User: The target is a NO VEIN domain-containing protein from Streptosporangiaceae, possibly a single domain: MRAAQALGIDADQAFRHVHLAWKKVDLELRKRIGAAGEAALVELLRSSVAARVEHVSTYSDAYGYDIELFDASFQLHIEAKATLRRHRLTLFLSRHEYETMMHDPAWQLVAVHLSEDLRAEAICSVPAEWIQENVPSDHGFSGRWESCRLNIPPSQVTSGIPRLAPLFLDSRAPAIDGRVRW

The starting design is a 74-residue minibinder: SAEAVNPGDPMSREDQLDLAIDVTIAQGDLDAYLDALTSREDMELALEAVEEARDEVGEEKANEVLSLIREKMQ

The predicted pose of the binder on its target:
């Protein structure tokens, strides 16, 4: 800060440069963790449930979810959120994902706990009702939110993806059916 | 609880701690994190964050990262 002030750079401008560097590292890490979580969940699903699995986020972010499971009469649209943290479920949700949730009864947020080697260790389902009751307000002078941080109590989640129970294979991984608690 | 997040906002203290924890756990981005520490203020904040994370990340990983930060401060 002192050198920036001496060179005519105010403290606010120098502060922004520091935050940009850290923010870039954070964004790249979240991108890598997110991609690993999506890939790990797709692998888990393909080996555990009797449905077609399409990783739609590999070619478009317009869907408002990452993974589609389907067969003749079943459909599930999964938004995958990955974390390295064991005792804290803090996830970021975009406005587009939230609006997709509100209009798509097949939408389900699934959190993925990744190991340090970026392998899926546990998964849980976050109920849409909790999300709807807890997102920030659109009203007042602050206006409409476009992204939000959700701090989700562990008591509000269900381990595994119970909606898939009719399609579970006998060979399914324990994480999918809730045998591995979040 | 939930709170709105703007992409242009500076990282909060909580965000800085989360980043330190995540890079200490996974370590795939540790070099980039260390390279972003360019001032003594940054290095002191990073030391504080990793020290606060010690119980979550474990003694060995915390000490490893702390040592690397201290080397940069020399």
């Amino acid at each position: 800060m002192r050198a920036a002030q001496a060179l005519g750079i105010d403290a606010d401008q120098a502060f922004r440069h520091v935050h940009l560097a850290w923010k870039k590292v954070d964004l790249e890490l979240r991108k890598r963790i997110g991609a690993a979580g999506e890939a790990a969940l797709v692998e888990l699903l393909r080996s555990s449930v009797a449905a077609r699995v399409e990783h739609v986020s590999t070619y478009s972010d317009a869907y408002g979810y990452d993974i589609e499971l389907f067969d003749a009469s079943f459909q599930l649209h999964i938004e995958a959120k990955a974390t390295l943290r064991r005792h804290r479920l803090t996830l970021f949700l975009s406005r587009h994902e939230y609006e997709t949730m509100m209009h798509d009864p097949a939408w389900q947020l699934v959190a993925v706990h990744l190991s340090e080697d970026l392998r899926a260790e546990a998964i849980c389902s976050v109920p849409a009702e909790w999300i709807q009751e807890n997102v920030p307000s659109d009203h007042g002078f602050s206006g409409r939110w476009e992204s939000c941080r959700l701090n989700i109590p562990p008591s509000q989640v269900t381990s595994g993806i119970p909606r898939l129970a009719p399609l579970f294979l006998d060979s399914r991984a324990p994480a999918i059916d809730g045998r591995v608690r979040w | 609880s939930a709170e709105a997040v703007n992409p242009g906002d500076p990282m909060s203290r909580e965000d800085q701690l989360d980043l330190a924890i995540d890079v200490t756990i996974a370590q795939g981005d540790l070099d980039a994190y260390l390279d972003a520490l360019t001032s003594r203020e940054d290095m002191e904040l990073a030391l504080e964050a990793v020290e606060e994370a010690r119980d979550e990340v474990g003694e060995e990983k915390a000490n490893e990262v702390l040592s690397l930060i201290r080397e940069k401060m020399q």

How does it sit?

Reply: All structures and binding changes here are computed predictions, not observations. The binder's opening residues pair with the target strand running from Ser147 to Asn151. Its first helix lies against target Trp22, Val25 and Leu29, and offers acidic side chains to target Arg85, Arg88 and Arg149.

User: Binder loop residue Asp29 touches target Leu29 and forms a salt bridge with Arg32. After D29G, how well does the design bind?

Reply: It is predicted to bind far less well. Glycine only grazes both target residues, and the lost charge pair is a likely cause.

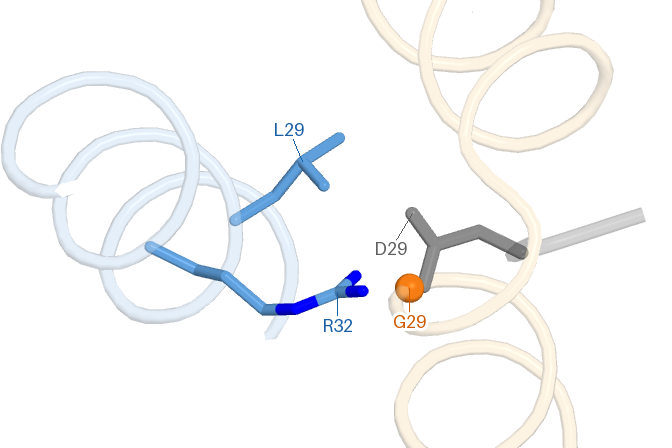
D29G beside target Leu29 and Arg32, with the old side chain gray, the new residue orange and target residues blue. The close-ups each come from a single predicted structure, whose polar contacts are dashed; the text goes by what most predictions agree on, which may be fewer bonds.

User: Binder Asp9, in a loop, hydrogen-bonds through its backbone to target Lys23. Would D9S bind less well than the best design so far?

Reply: Yes, far less well, by prediction. Serine keeps that bond, although binder Glu3 loses its salt bridge to target Arg149. The local contacts don't explain the drop.

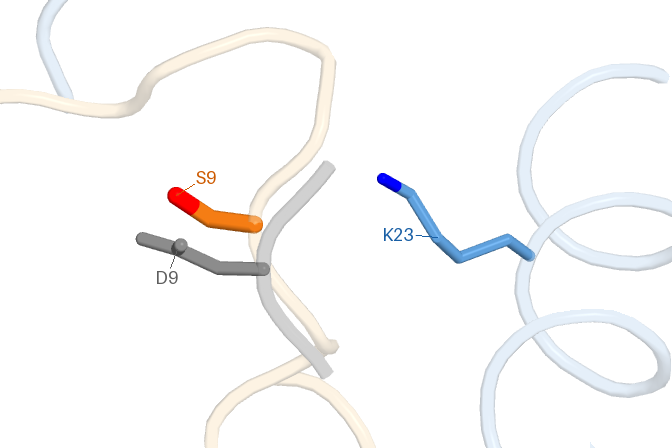
D9S beside target Lys23.

User: Tyr33, in the binder's second helix, brushes target Trp22 and Val25. What happens to affinity with Y33L?

Reply: Predicted affinity falls sharply. Leucine makes no lasting contact, the binder shifts, and two hydrogen bonds to target Lys23 disappear. The ring may help hold the binder's shape.

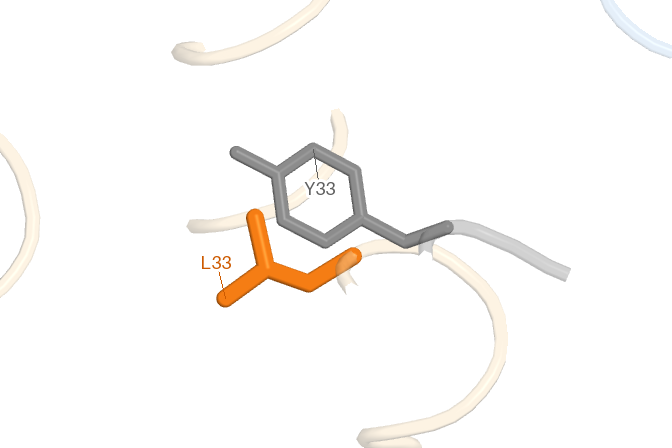
Y33L, with the old binder overlaid on the new pose.

User: Ala4, on the binder's strand, rests against target Pro136. Does A4I bind more tightly?

Reply: No, about as tightly in the model, so alanine stays. Isoleucine also reaches target Trp145, suggesting room for bulk but little reward.

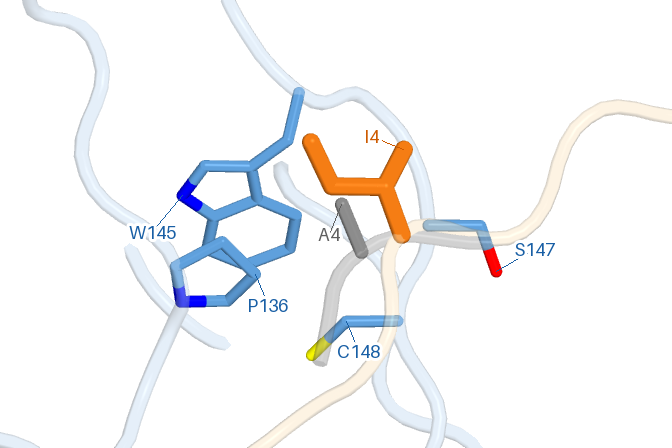
A4I near target Pro136 and Trp145.

User: Back at binder Tyr33, with its light touch on target Trp22 and Val25, is Y33K neutral?

Reply: No, it is predicted to be strongly detrimental. No reliable binding arrangement emerges. A flexible, charged chain probably cannot replace the ring's structural support.

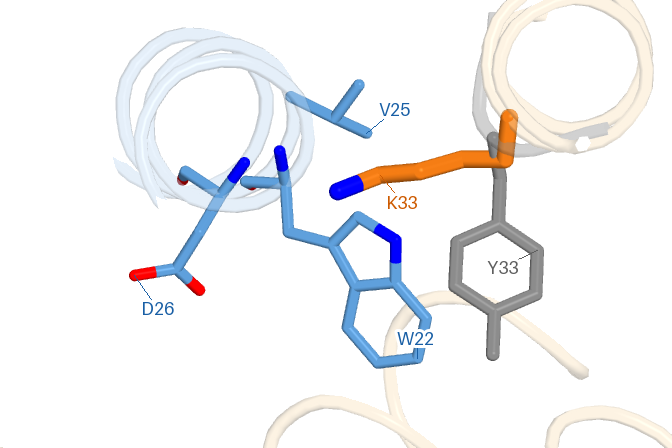
Y33K overlaid on the earlier pose, near target Trp22 and Val25.

User: Glu14, in the binder's first helix, lies against target Arg88 in a salt bridge. Estimate whether E14L improves, impairs or maintains binding.

Reply: It is expected to impair binding severely. The model cannot place this variant with confidence, plausibly because leucine offers the arginine no opposite charge.

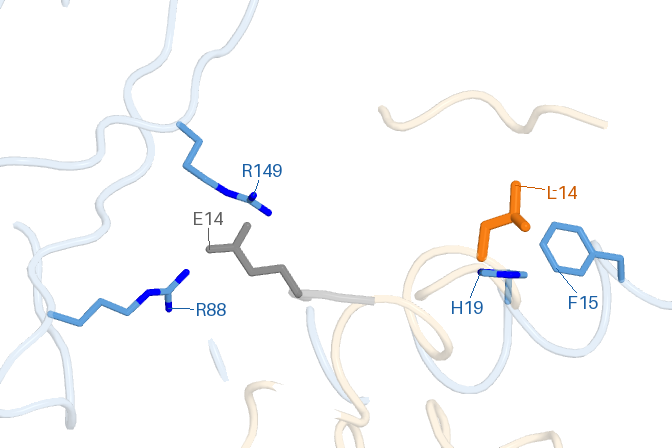
E14L overlaid on the earlier pose, near target Arg88 and Arg149.

User: D29M replaces the binder aspartate that meets target Leu29 and Arg32. How well does this variant bind?

Reply: Much less well, by prediction, and its position is uncertain. Neither glycine nor the larger methionine serves here, which suggests that charge matters.

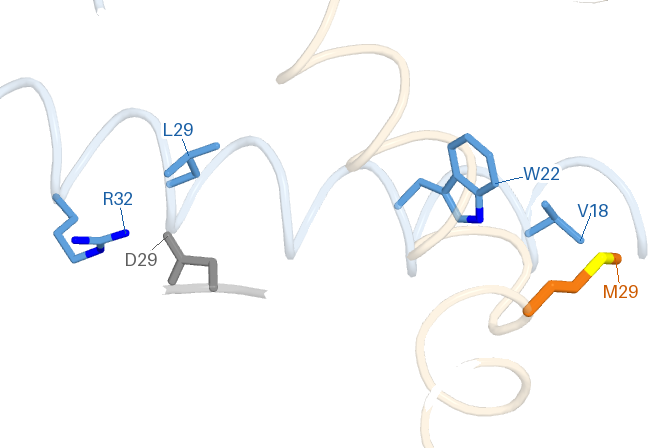
D29M overlaid on the earlier pose, near target Leu29 and Arg32.

User: Binder loop residue Met11 nestles against target Trp22, Lys23 and Asp26. Would M11G bind less well?

Reply: Yes, the predicted loss is large, with no dependable complex. Glycine removes the side chain making those contacts and may also loosen the loop.

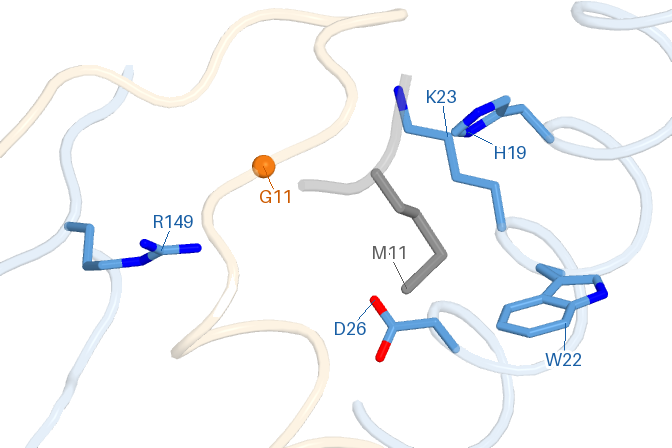
M11G overlaid on the earlier pose, near target Trp22, Lys23 and Asp26.

User: Leu19, in the binder's first helix, sits against target Val25 and Asp26. What does L19F do to affinity?

Reply: Computed affinity drops steeply, and no clear docking emerges. The rigid ring may be too large for this spot.

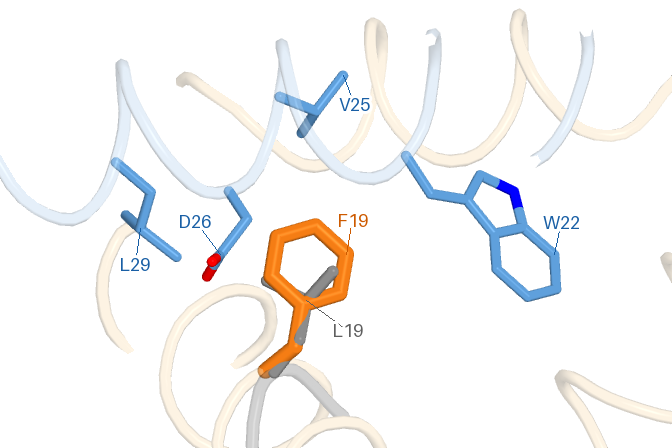
L19F near target Trp22, Val25 and Asp26.

User: Does L19I, at that same contact, bind more tightly than the best design so far?

Reply: No, far less tightly in the model, with its placement unresolved. Isoleucine matches leucine's size but branches nearer the backbone, so shape seems to matter too.

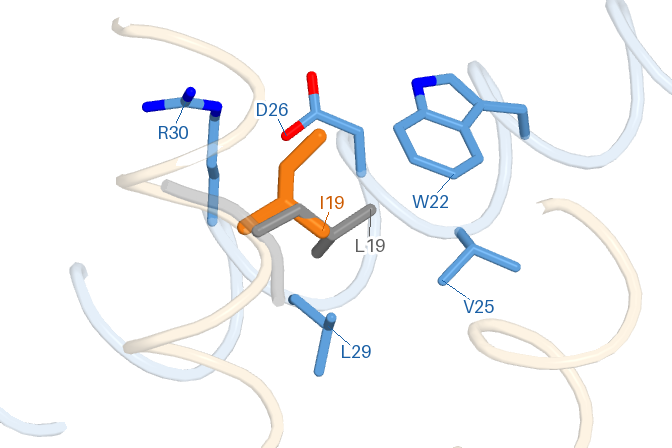
L19I near target Val25, Asp26 and Leu29.

User: Is L19R neutral, given that this binder leucine touches the acidic target Asp26?

Reply: No, it is expected to be very harmful, and yields no trustworthy complex. Any attraction to the aspartate apparently cannot replace leucine's compact, nonpolar fit.

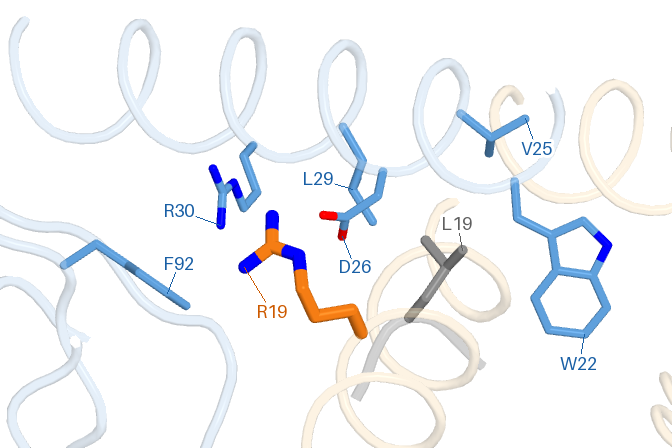
L19R overlaid on the earlier pose, near target Val25, Asp26 and Arg30.

User: Binder loop residue Ala26 scarcely reaches target Arg32, Leu84 and Glu116. What is your estimate for A26Y?

Reply: It is predicted to improve binding, and this variant becomes the best design so far. Tyrosine lies against target Leu29, Arg32, Leu84 and Leu118, while binder Ala36 gains a backbone hydrogen bond to target Trp22. The ring probably fills space that alanine leaves empty, covering the leucines and the arginine's nonpolar stem.

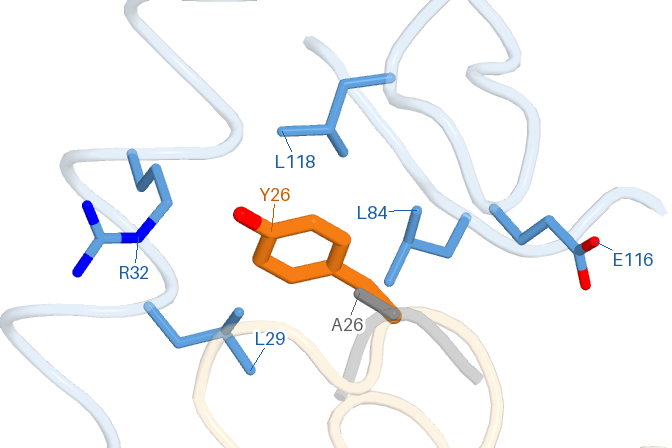
A26Y among target Leu29, Arg32, Leu84 and Leu118.

User: With A26Y carried forward, binder Tyr33 just grazes target Val25. How well does the design bind after Y33N?

Reply: It is computed to bind far less well. Asparagine brushes target Trp22 and Val25, while binder Gln16 and Ala36 lose their contacts with that tryptophan. Again, tyrosine may act by positioning its neighbors.

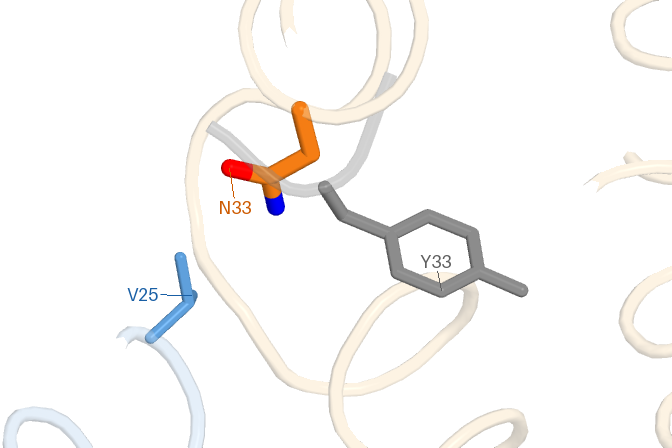
Y33N beside target Val25.

User: Would D9P, where the binder's backbone bonds to target Lys23, weaken binding?

Reply: Yes, greatly, according to the model, which finds no settled arrangement. Since serine also fares badly, aspartate may support a loop shape that neither replacement preserves.

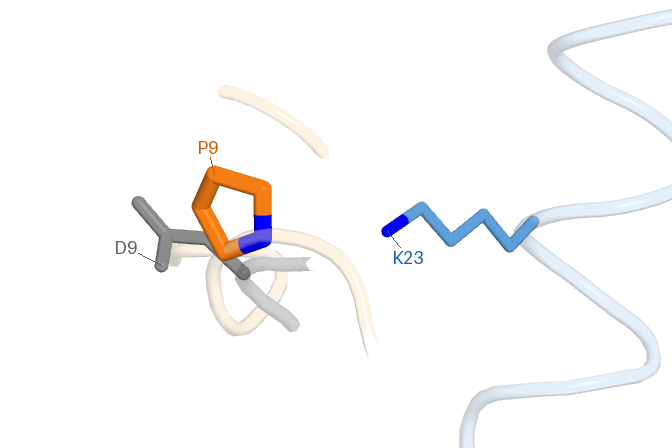
D9P overlaid on the earlier pose, beside target Lys23.

User: Asp18, in the binder's first helix, forms salt bridges with target Arg85 and Arg88. What happens with D18W?

Reply: Predicted affinity falls heavily, leaving the binding geometry in doubt. A bulky, uncharged ring presumably suits two arginines poorly.

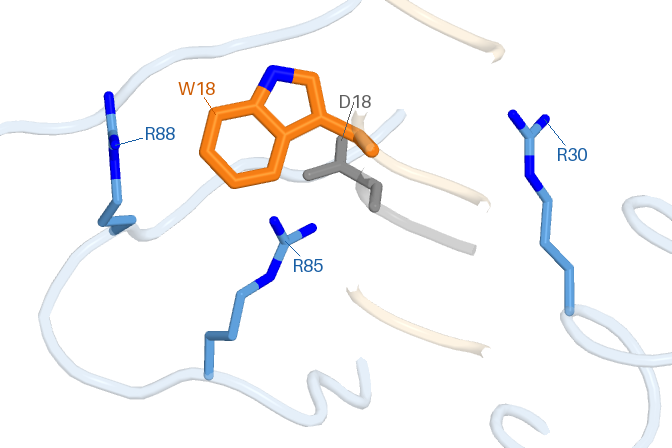
D18W near target Arg30, Arg85 and Arg88.

User: Returning to binder Leu19, against target Val25 and Asp26, does L19Y bind more tightly?

Reply: No, much less tightly by prediction, without a convincing placement. Like phenylalanine, tyrosine probably has the wrong shape for this space.

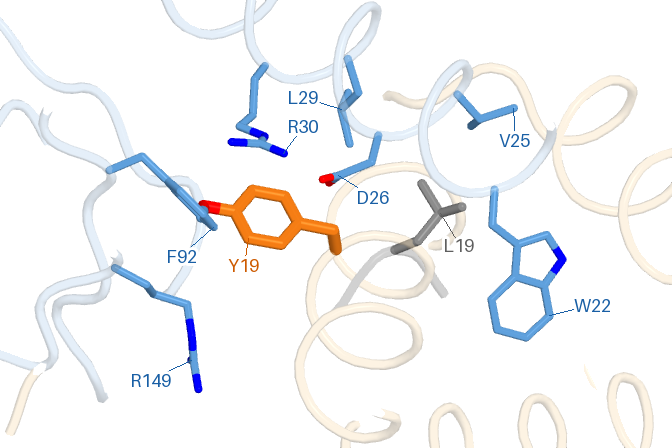
L19Y near target Trp22, Val25 and Asp26.

User: Ile21, in the binder's first helix, leans on target Arg85. Is I21D neutral?

Reply: No, it is modelled as highly detrimental, and its contacts cannot be read reliably. Isoleucine may cover the arginine's hydrocarbon stem, whereas another acid could repel binder Asp18 and Asp22.

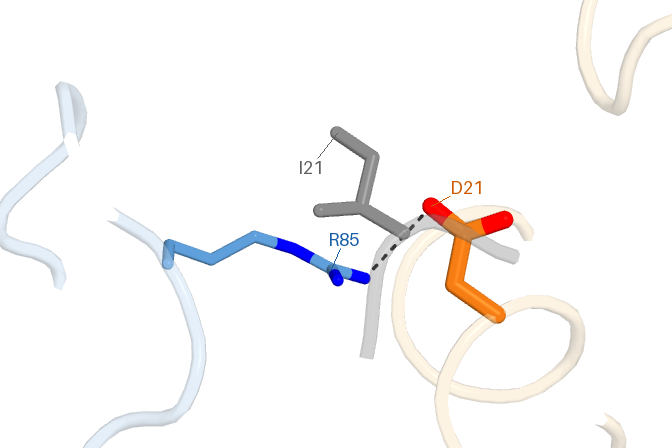
I21D beside target Arg85.

User: Val5, just past the binder's strand, touches target Phe92, Cys148 and Arg149 and shares a backbone hydrogen bond with target Ser147. Does V5I improve, impair or maintain binding?

Reply: It is expected to improve binding, and the substitution is kept. Isoleucine retains those contacts and also presses against Ser147. Elsewhere, binder Leu19 and Tyr33 gain contacts with target Trp22, while binder Ala36 and Asp42 lose theirs. The extra carbon may give a snugger fit against the target strand.

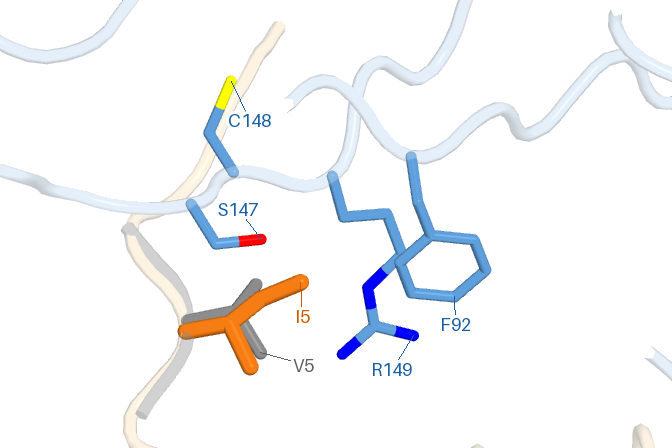
V5I among target Phe92, Ser147, Cys148 and Arg149.

User: Which design is best overall?

Reply: The one carrying A26Y and V5I, predicted to bind far better than the start, with a confidently modelled interface: SAEAINPGDPMSREDQLDLAIDVTIYQGDLDAYLDALTSREDMELALEAVEEARDEVGEEKANEVLSLIREKMQ

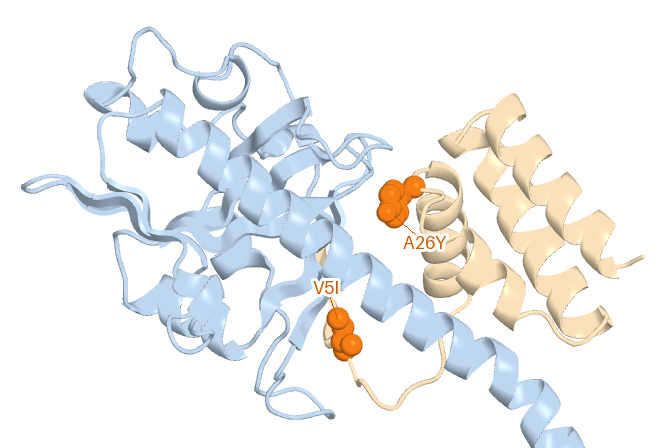
The final complex, with the target pale blue, the binder pale orange and the A26Y and V5I side chains as orange spheres.

User: What does this target want from a binder?

Reply: The predictions favor a binder whose opening residues pair with the target strand, with isoleucine at position 5 against target Phe92. They favor tyrosine at 26 against target Leu29, Arg32 and Leu118, plus methionine at 11 and leucine at 19 beside target Trp22. Acids are preferred at binder positions 14, 18 and 29, facing the target's arginines, as is nonpolar isoleucine at 21. Binder Asp9 and Tyr33 appear to matter more than their contacts suggest, while position 4 accepts alanine or isoleucine.

They disfavor removing those acids, stripping the side chain from binder position 11, putting an acid at 21, giving up the ring at 33, or swapping Leu19 for an aromatic, positively charged or differently branched residue.